A tryptophan on one of the target's helices is the landmark of this site, lying against the first helix of an 85-residue minibinder. The target is a bacterial toxin, or possibly one domain of it. All structures and binding outcomes here are computed predictions, and none comes from an assay.

Target sequence: MKPVILSPRAKSDLSDIWDYTLAEWGIDQAEKYVRELWAAMQAQAGDSPTATDISDVRKGYRKVRSGSHVIFFKLTDHGIDVVRILHQQMDFERHL

Starting binder: MSDREYIKRGLILTIEAASIVYSPESAEEQQKIYNELKKYRAIVKKKAEEGDDDAKRILKQINESLRALEKYGNVEFDDEFDDEQ

Modelled complex:
């Protein structure tokens, strides 16, 4: 399995998403939602990535949507580096 | 720490473990995650034994992450863990 490397900021994003989802929908949904985000990241490290290339905004960046969040990452020789996990309504150019 | 904080920490640690288990350059970070997983496993296991179904689910995930780090990672451990310990 190719690695998915989470930046420190991406780890913090995931923690914040857990806290929000827990408060809004309870622990079963928080666990399910966070695991869905992880599965989306793993899919991008595999052989058939489906992400949108956003090099016109940030060179080498890609994005993929999972639920209400968008995962921003870069391809590496070994897999992917996840840079941020932002809510779909955020202005990601400002937060990248 | 709230009763749900152990579950949050356990889940996030399983994700962190999965993100780096195949990265041999990360041995120090793998060891930190491994040690933290064992710490939270003890807490979550106690909650699971008390009948918390969410803790039972998370315990299973923690055990899988520990096994993966032991098998594929670069961590030191004295004894292989057992689900019944």
């Amino acid at each position: 399995m190719k690695p998915v490397i989470l930046s420190p900021r991406a780890k913090s994003d995931l923690s914040d998403i857990w806290d929000y989802t827990l408060a809004e929908w309870g622990i079963d949904q928080a666990e399910k939602y966070v695991r869905e985000l992880w599965a989306a990241m793993q899919a991008q490290a595999g052989d058939s990535p489906t992400a949108t290339d956003i090099s016109d905004v940030r060179k080498g960046y890609r994005k993929v949507r999972s639920g209400s969040h968008v995962i921003f990452f870069k391809l590496t020789d070994h897999g992917i580096d996840v840079v941020r996990i932002l809510h779909q309504q955020m202005d990601f150019e400002r937060h990248l | 720490m709230s009763d749900r904080e152990y579950i949050k920490r356990g889940l996030i640690l399983t994700i962190e473990a999965a993100s780096i288990v195949y990265s041999p350059e990360s041995a120090e970070e793998q060891q930190k995650i491994y040690n933290e997983l064992k710490k939270y496993r003890a807490i979550v296991k106690k909650k699971a034994e008390e009948g918390d179904d969410d803790a039972k689910r998370i315990l299973k995930q923690i055990n899988e992450s520990l096994r993966a780090l032991e098998k594929y990672g670069n961590v030191e451990f004295d004894d292989e863990f057992d689900d019944e310990q």

Every swap is made in the binder, on the best design so far, called the template.

In the first helix, binder Ile15 rests against target Leu14 and Trp38, and binder Glu16 against target Lys11. Is binding diminished in the I15Q+E16K variant?

Prediction: Yes, greatly diminished. The variant cannot be placed reliably on the target. Losing a hydrophobic contact and bringing a positive charge near target Lys11 could each contribute.

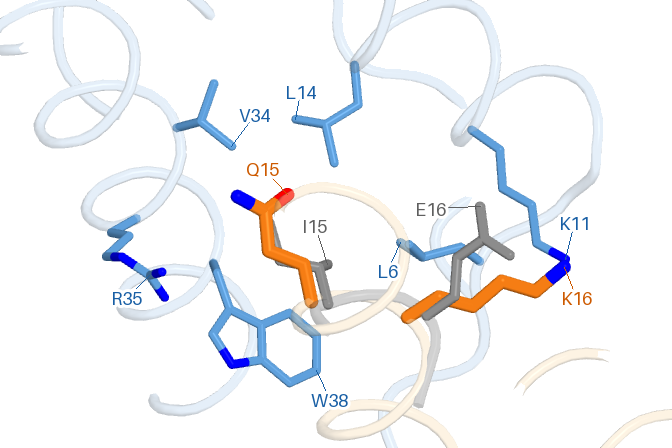
I15Q+E16K laid onto the template's pose, with old side chains gray, new ones orange and target residues, including Lys11, Leu14 and Trp38, blue. Dashes in these pictures mark polar contacts in a single prediction; the description keeps to bonds found in a majority of the models.

Binder Lys8 hydrogen-bonds to target Ser15, lies along target Trp18 and forms a salt bridge with target Asp19. Claim: K8R binds better than the template. Agree or disagree?

Prediction: Disagree; it is expected to bind worse. No dependable bound structure emerges. Arginine keeps the charge, so its longer reach and broader tip may be the difficulty.

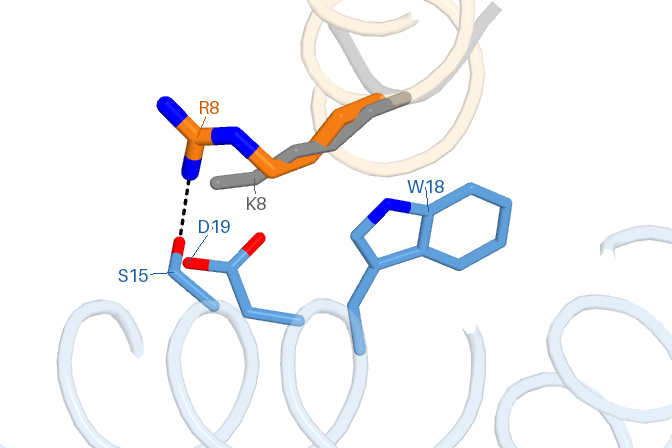
K8R beside target Ser15, Trp18 and Asp19.

Binder Ser19 touches target Trp38, and Tyr22, in the binder's following loop, touches target Met1. For S19M+Y22L, in which direction does binding move, if any?

Prediction: Steeply downward. The binder's placement becomes uncertain. Methionine may crowd a space suited to serine, though the loss of the tyrosine ring could also matter.

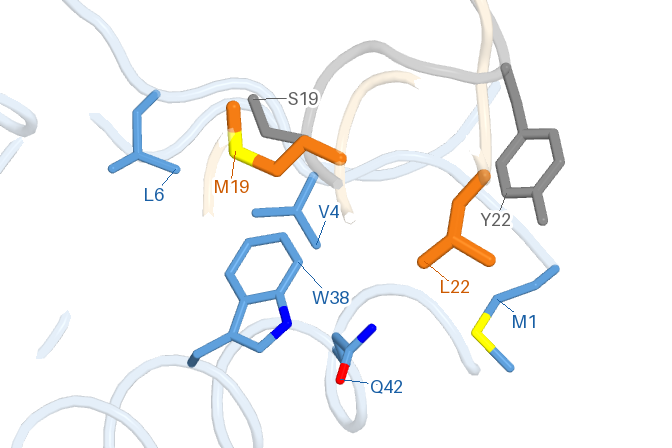
S19M+Y22L near target Met1, Val4 and Trp38.

Binder Arg9 has no steady target contact, and binder Glu29, in the second helix, only grazes target Lys11. Does R9Y+E29L hold the target more tightly?

Prediction: Seemingly yes, and it becomes the template. The new tyrosine brushes target Ser15, and the leucine target Ile5. Elsewhere, binder Ser19, Ile20 and Glu25 gain contacts with target Val4, Pro3 and His78 respectively, while binder Ile15 leaves target Leu14 and binder Tyr22 leaves target Met1. The benefit may come indirectly from this reseating, and neither swap can be credited alone.

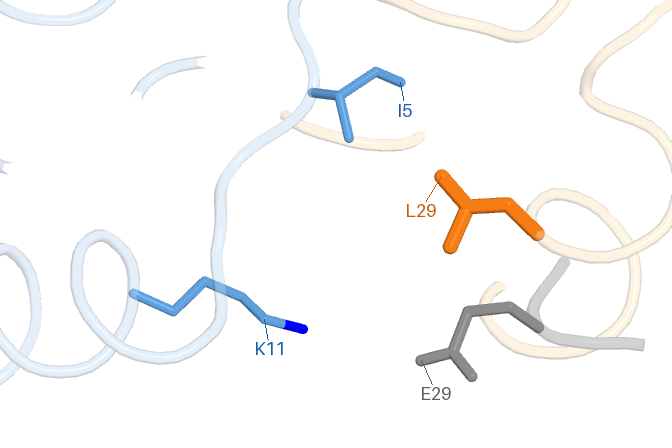
E29L with target Ile5 and Lys11.

Binder Ile15 and Ser19 both touch target Trp38, and the serine also hydrogen-bonds to the backbone of target Val4. What is your call on I15Y+S19K: keep, cut or indifferent?

Prediction: Cut; modelled binding worsens sharply. No reliable complex forms in the model, perhaps because two larger side chains cannot fit around the tryptophan.

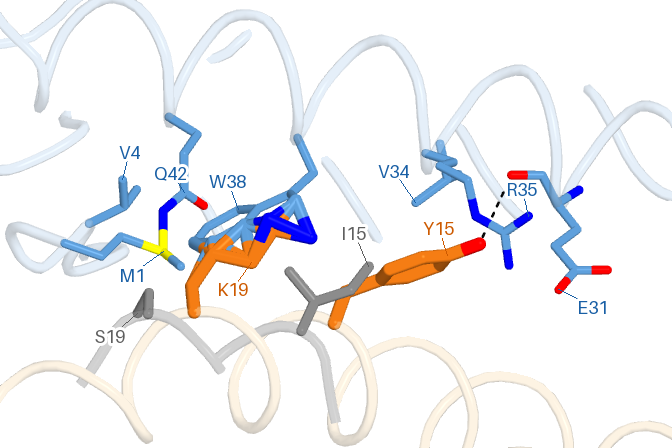
I15Y+S19K near target Val4, Arg35 and Trp38.

Binder Leu11 sits among target Trp18, Glu31 and Val34, with binder Ile15 one helical turn away against target Trp38. What is the verdict on L11F+I15L: tighter, looser or the same?

Prediction: Much tighter, and both swaps enter the template. Binder Phe11 keeps those neighbours and adds target Arg35, while binder Leu15 stays on target Trp38. The aromatic ring plausibly fills more space, and leucine's different branching may fit the tryptophan better.

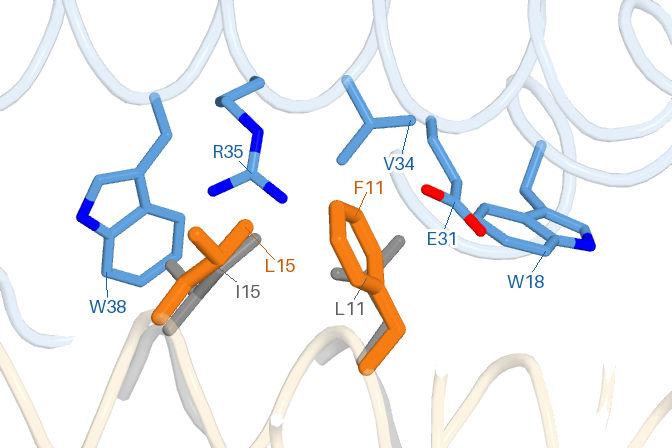
L11F+I15L against target Trp18, Glu31, Val34, Arg35 and Trp38.

Asp53, in the binder's third helix, makes no lasting contact with the target. Is binding diminished in the D53E variant?

Prediction: No, it is about unchanged, and the template stays. Glutamate carries the same charge and likewise does not engage the target.

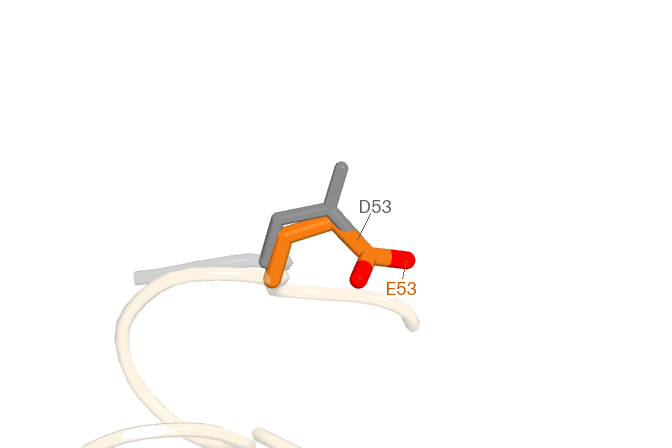
D53E, with no target residue near enough to be drawn.

Binder Lys8 meets target Ser15, Trp18 and Asp19, while binder Ile20 leans on target Pro3. Claim: K8H+I20W is a better binder than the template. Agree or disagree?

Prediction: Disagree; computed binding is far worse. Histidine hydrogen-bonds to target Asp19 but gives up the salt bridge and the bond to target Ser15. The new tryptophan reaches target Pro3 and Ile5, yet binder Glu25 loses its hydrogen bond to target His78. Either swap could be responsible.

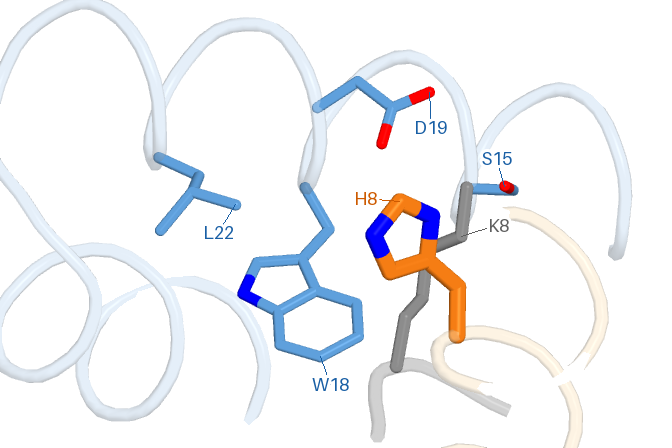
K8H beside target Ser15, Trp18 and Asp19.

Binder Phe11 nestles among target Trp18, Glu31, Val34 and Arg35, and binder Ile20 touches target Pro3. Which way, if either, does F11D+I20V move binding?

Prediction: Downward; modelled binding deteriorates. Of those four neighbours, aspartate keeps only target Glu31, a like charge, and valine just skims target Pro3 and Ile5. Lost aromatic packing and charge repulsion are likely causes, though the swaps are not separated.

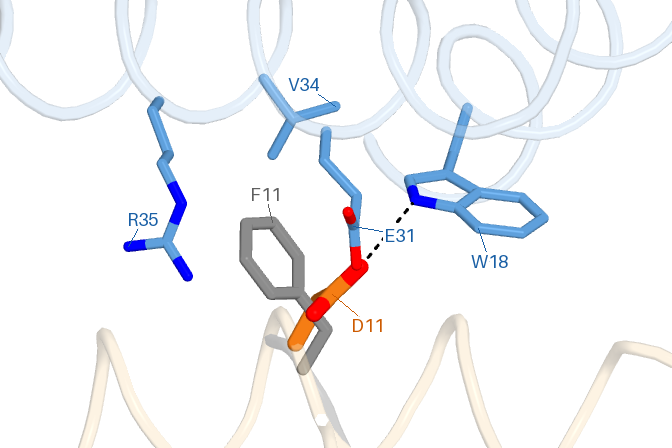
F11D among target Trp18, Glu31, Val34 and Arg35.

Val44 lies in the binder's second helix, without a steady target contact. Does V44A hold the target more tightly?

Prediction: Seemingly yes, so the template takes this swap. Alanine does not engage the target either, and the contacts do not explain the gain. A change in how the binder's helices settle together is one possibility.

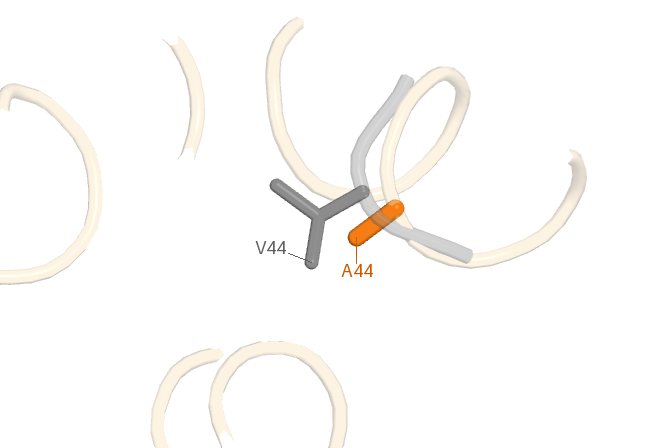
V44A, with no target residue close enough to show.

Binder Leu15 lies against target Trp38, whereas binder Glu36, in the second helix, has no regular target partner. Is L15I+E36W one to keep, cut or treat with indifference?

Prediction: Cut; expected binding falls a long way. Isoleucine still meets target Trp38, and the new tryptophan finds no steady partner on the target. Contacts alone leave the drop unexplained.

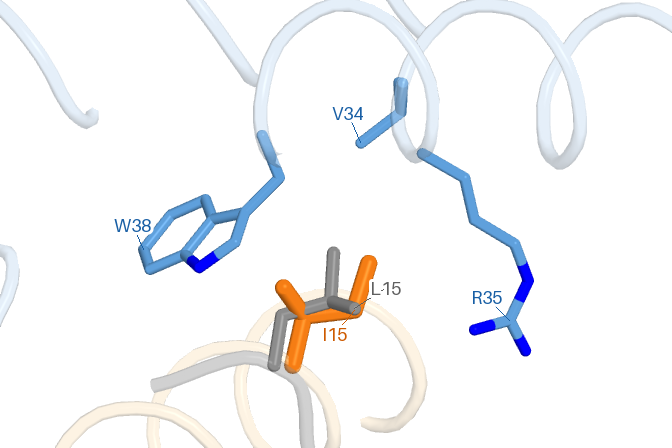
L15I near target Val34, Arg35 and Trp38.

From the third helix, binder Arg57 forms salt bridges with target Asp28 and Glu31. Is binding with R57L tighter, looser or the same?

Prediction: About the same, and the template keeps its arginine. Leucine loses both bridges and only grazes target Glu31. These charge pairs may add little net benefit, as is common where water competes for them.

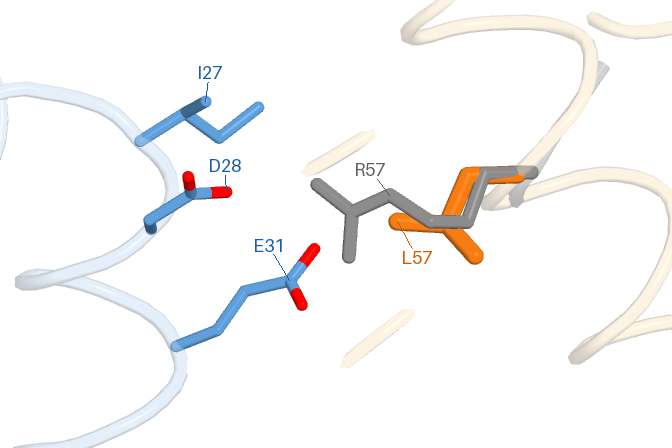
R57L with target Ile27, Asp28 and Glu31.

Binder Leu15, the neighbour of target Trp38, now changes alone. Is binding diminished in the L15I variant?

Prediction: Yes, diminished. Isoleucine retains the tryptophan contact, but the hydrogen bond from binder Glu25 to target His78 disappears. Branching next to the backbone probably suits this helical position less well. The larger drop with L15I+E36W suggests that E36W carries a cost there too.

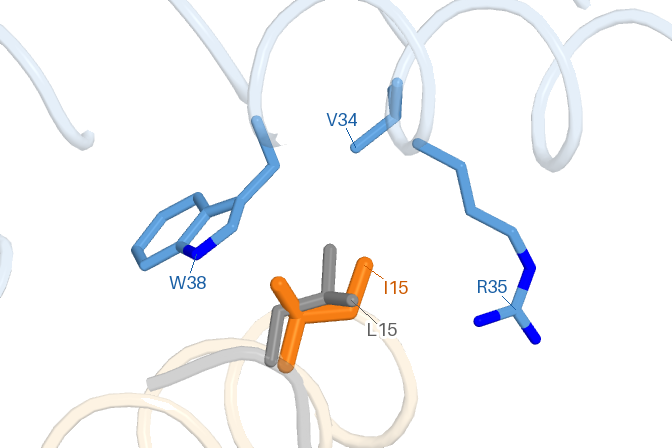
L15I alone, beside target Val34, Arg35 and Trp38.

Binder Ile20 rests on target Pro3, and binder Arg57 pairs with target Asp28 and Glu31. Claim: I20F+R57V binds better than the template. Agree or disagree?

Prediction: Disagree; it is modelled to bind worse. Phenylalanine spreads over target Pro3, Val4 and Ile5, while valine loses touch with the target. Since R57L sheds the same bridges without clear cost, the ring's bulk or valine's weak preference for helices is a likelier cause.

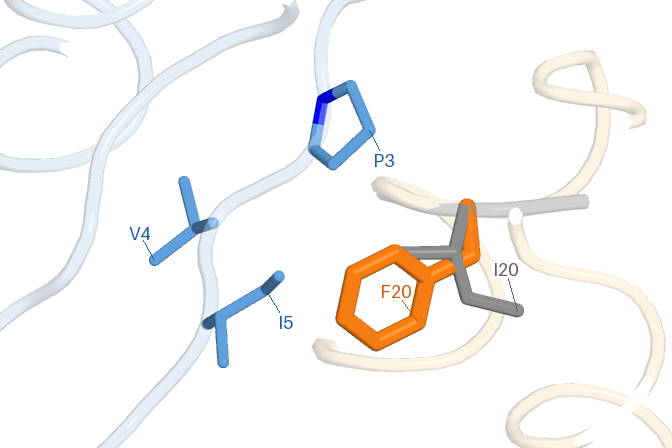
I20F along target Pro3, Val4 and Ile5.

In the template, binder Glu16 forms a salt bridge with target Lys11 and touches target Trp38. For E16D, what is the direction of any change in binding?

Prediction: Downward. Aspartate keeps the tryptophan contact but loses the bridge, and binder Ser19 moves its hydrogen bond from the backbone of target Val4 to target Trp38. The charge is unchanged, so glutamate's extra reach appears to matter.

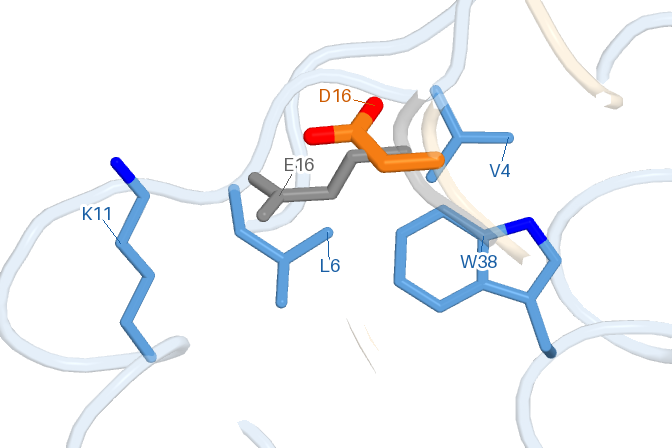
E16D near target Val4, Lys11 and Trp38.

Binder Lys8 engages target Ser15, Trp18 and Asp19, while binder Tyr9 lightly brushes that serine. Does K8H+Y9H hold the target more tightly?

Prediction: Seemingly not; its modelled grip loosens greatly. Binder His8 retains target Ser15 and Trp18 but loses target Asp19, and binder His9 still skims the serine. Histidine is mostly uncharged at neutral pH, making the missing salt bridge a plausible cause, though Y9H may contribute.

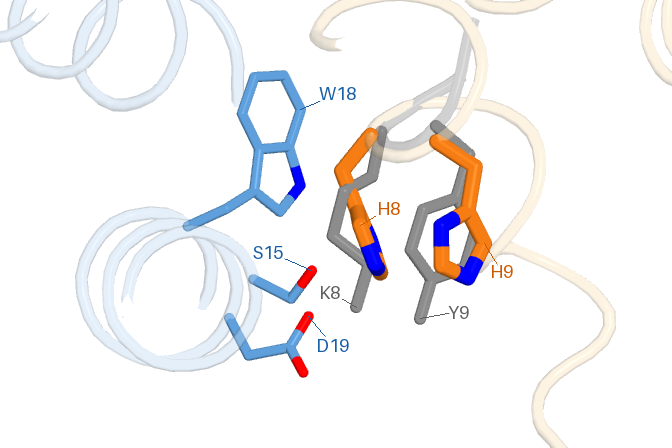
K8H+Y9H with target Ser15, Trp18 and Asp19.

Binder Leu29 makes only glancing contact with target Ile5. What is your call on L29I: keep, cut or indifferent?

Prediction: Indifferent; computed binding is essentially flat, and the template stands. Isoleucine makes the same faint contact, so branching seems unimportant at this edge.

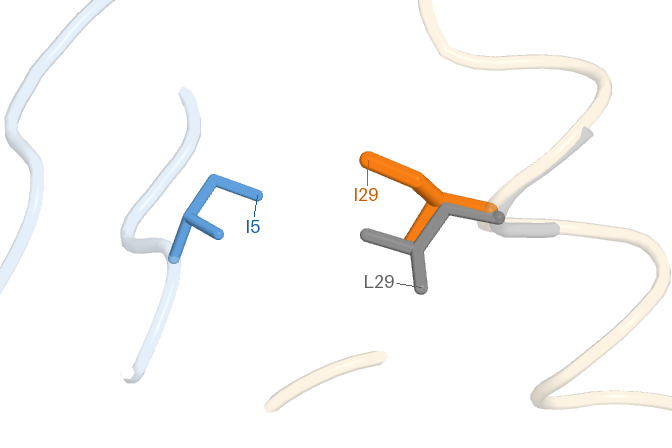
L29I beside target Ile5.

Binder Tyr9 grazes target Ser15, and binder Leu15 sits against target Trp38. What is the verdict on Y9N+L15K: tighter, looser or the same?

Prediction: Much looser. Asparagine has no steady target contact, while lysine still lies on the tryptophan. Binder Ile20 and Glu25 part from target Pro3 and His78. A positive charge in a hydrophobic patch near target Arg35 is probably costly, although its share is not isolated.

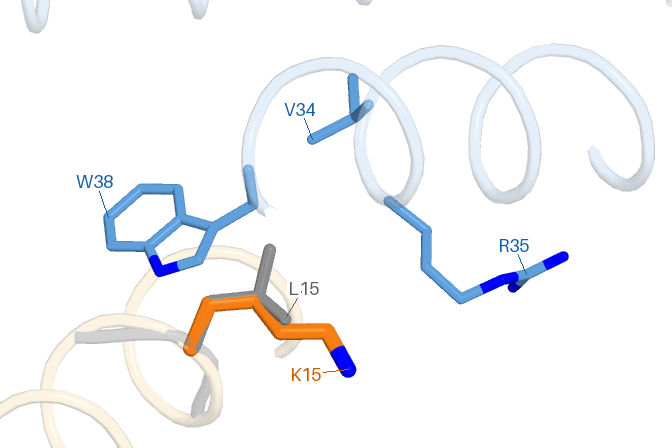
L15K near target Val34, Arg35 and Trp38.

Binder Lys8 bonds to target Ser15 and Asp19 alongside target Trp18, and binder Ser19 touches target Pro3 and bonds to the backbone of target Val4. Is binding diminished in the K8M+S19L variant?

Prediction: Yes, severely. The binder shifts, with methionine against target Leu14, Ser15 and Trp18, and leucine against target Met1 and Gln42. Binder Phe11 slips off target Trp18. Neither hydrophobic replacement can make the old polar bonds, which may be what holds the helix in register.

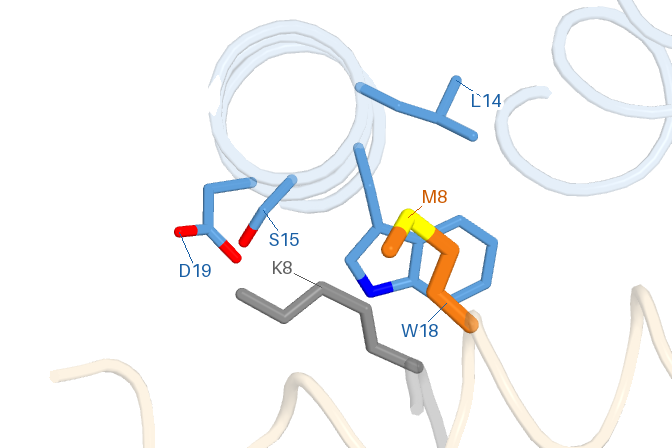
K8M among target Leu14, Ser15, Trp18 and Asp19.

The best design overall is R9Y+L11F+I15L+E29L+V44A. It is predicted to bind far better than the start, and its interface is modelled with confidence.

Final binder: MSDREYIKYGFILTLEAASIVYSPESAELQQKIYNELKKYRAIAKKKAEEGDDDAKRILKQINESLRALEKYGNVEFDDEFDDEQ

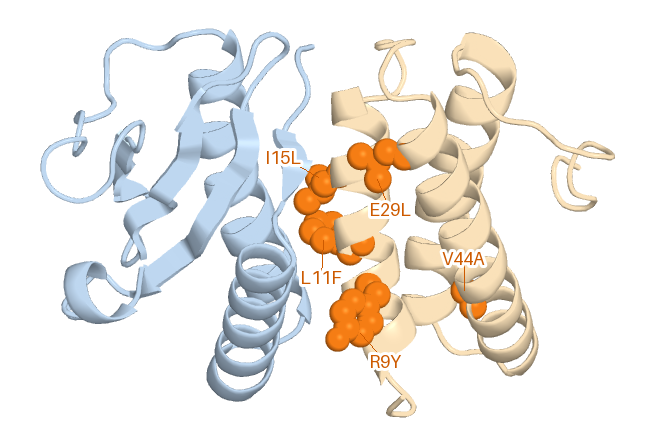
The final complex, with the target pale blue, the binder pale orange and side chains that differ from the start as orange spheres.

Against this target, the predictions favor an interface carried by the binder's first helix, with a hydrophobic centre. Binder Phe11 lies between target Trp18 and Val34, and binder Leu15 meets target Trp38, where leucine does better than isoleucine. Around that centre they favor polar side chains of a particular reach: lysine at binder position 8 for target Ser15 and Asp19, glutamate at 16 for target Lys11, and a small hydrogen-bonding serine at 19 for the backbone of target Val4. The evidence for positions 11 and 19 comes only from paired swaps.

Farther out on the binder, the predictions favor Ala44 and the pairing of Tyr9 with Leu29, while the salt bridges of Arg57 appear dispensable. They disfavor arginine at binder position 8 and aspartate at 16. Judging from paired swaps, they also argue against an uncharged residue at 8, an acid at 11, a polar or charged residue at 15, and added bulk at 19 or 20, even when it touches more of the target.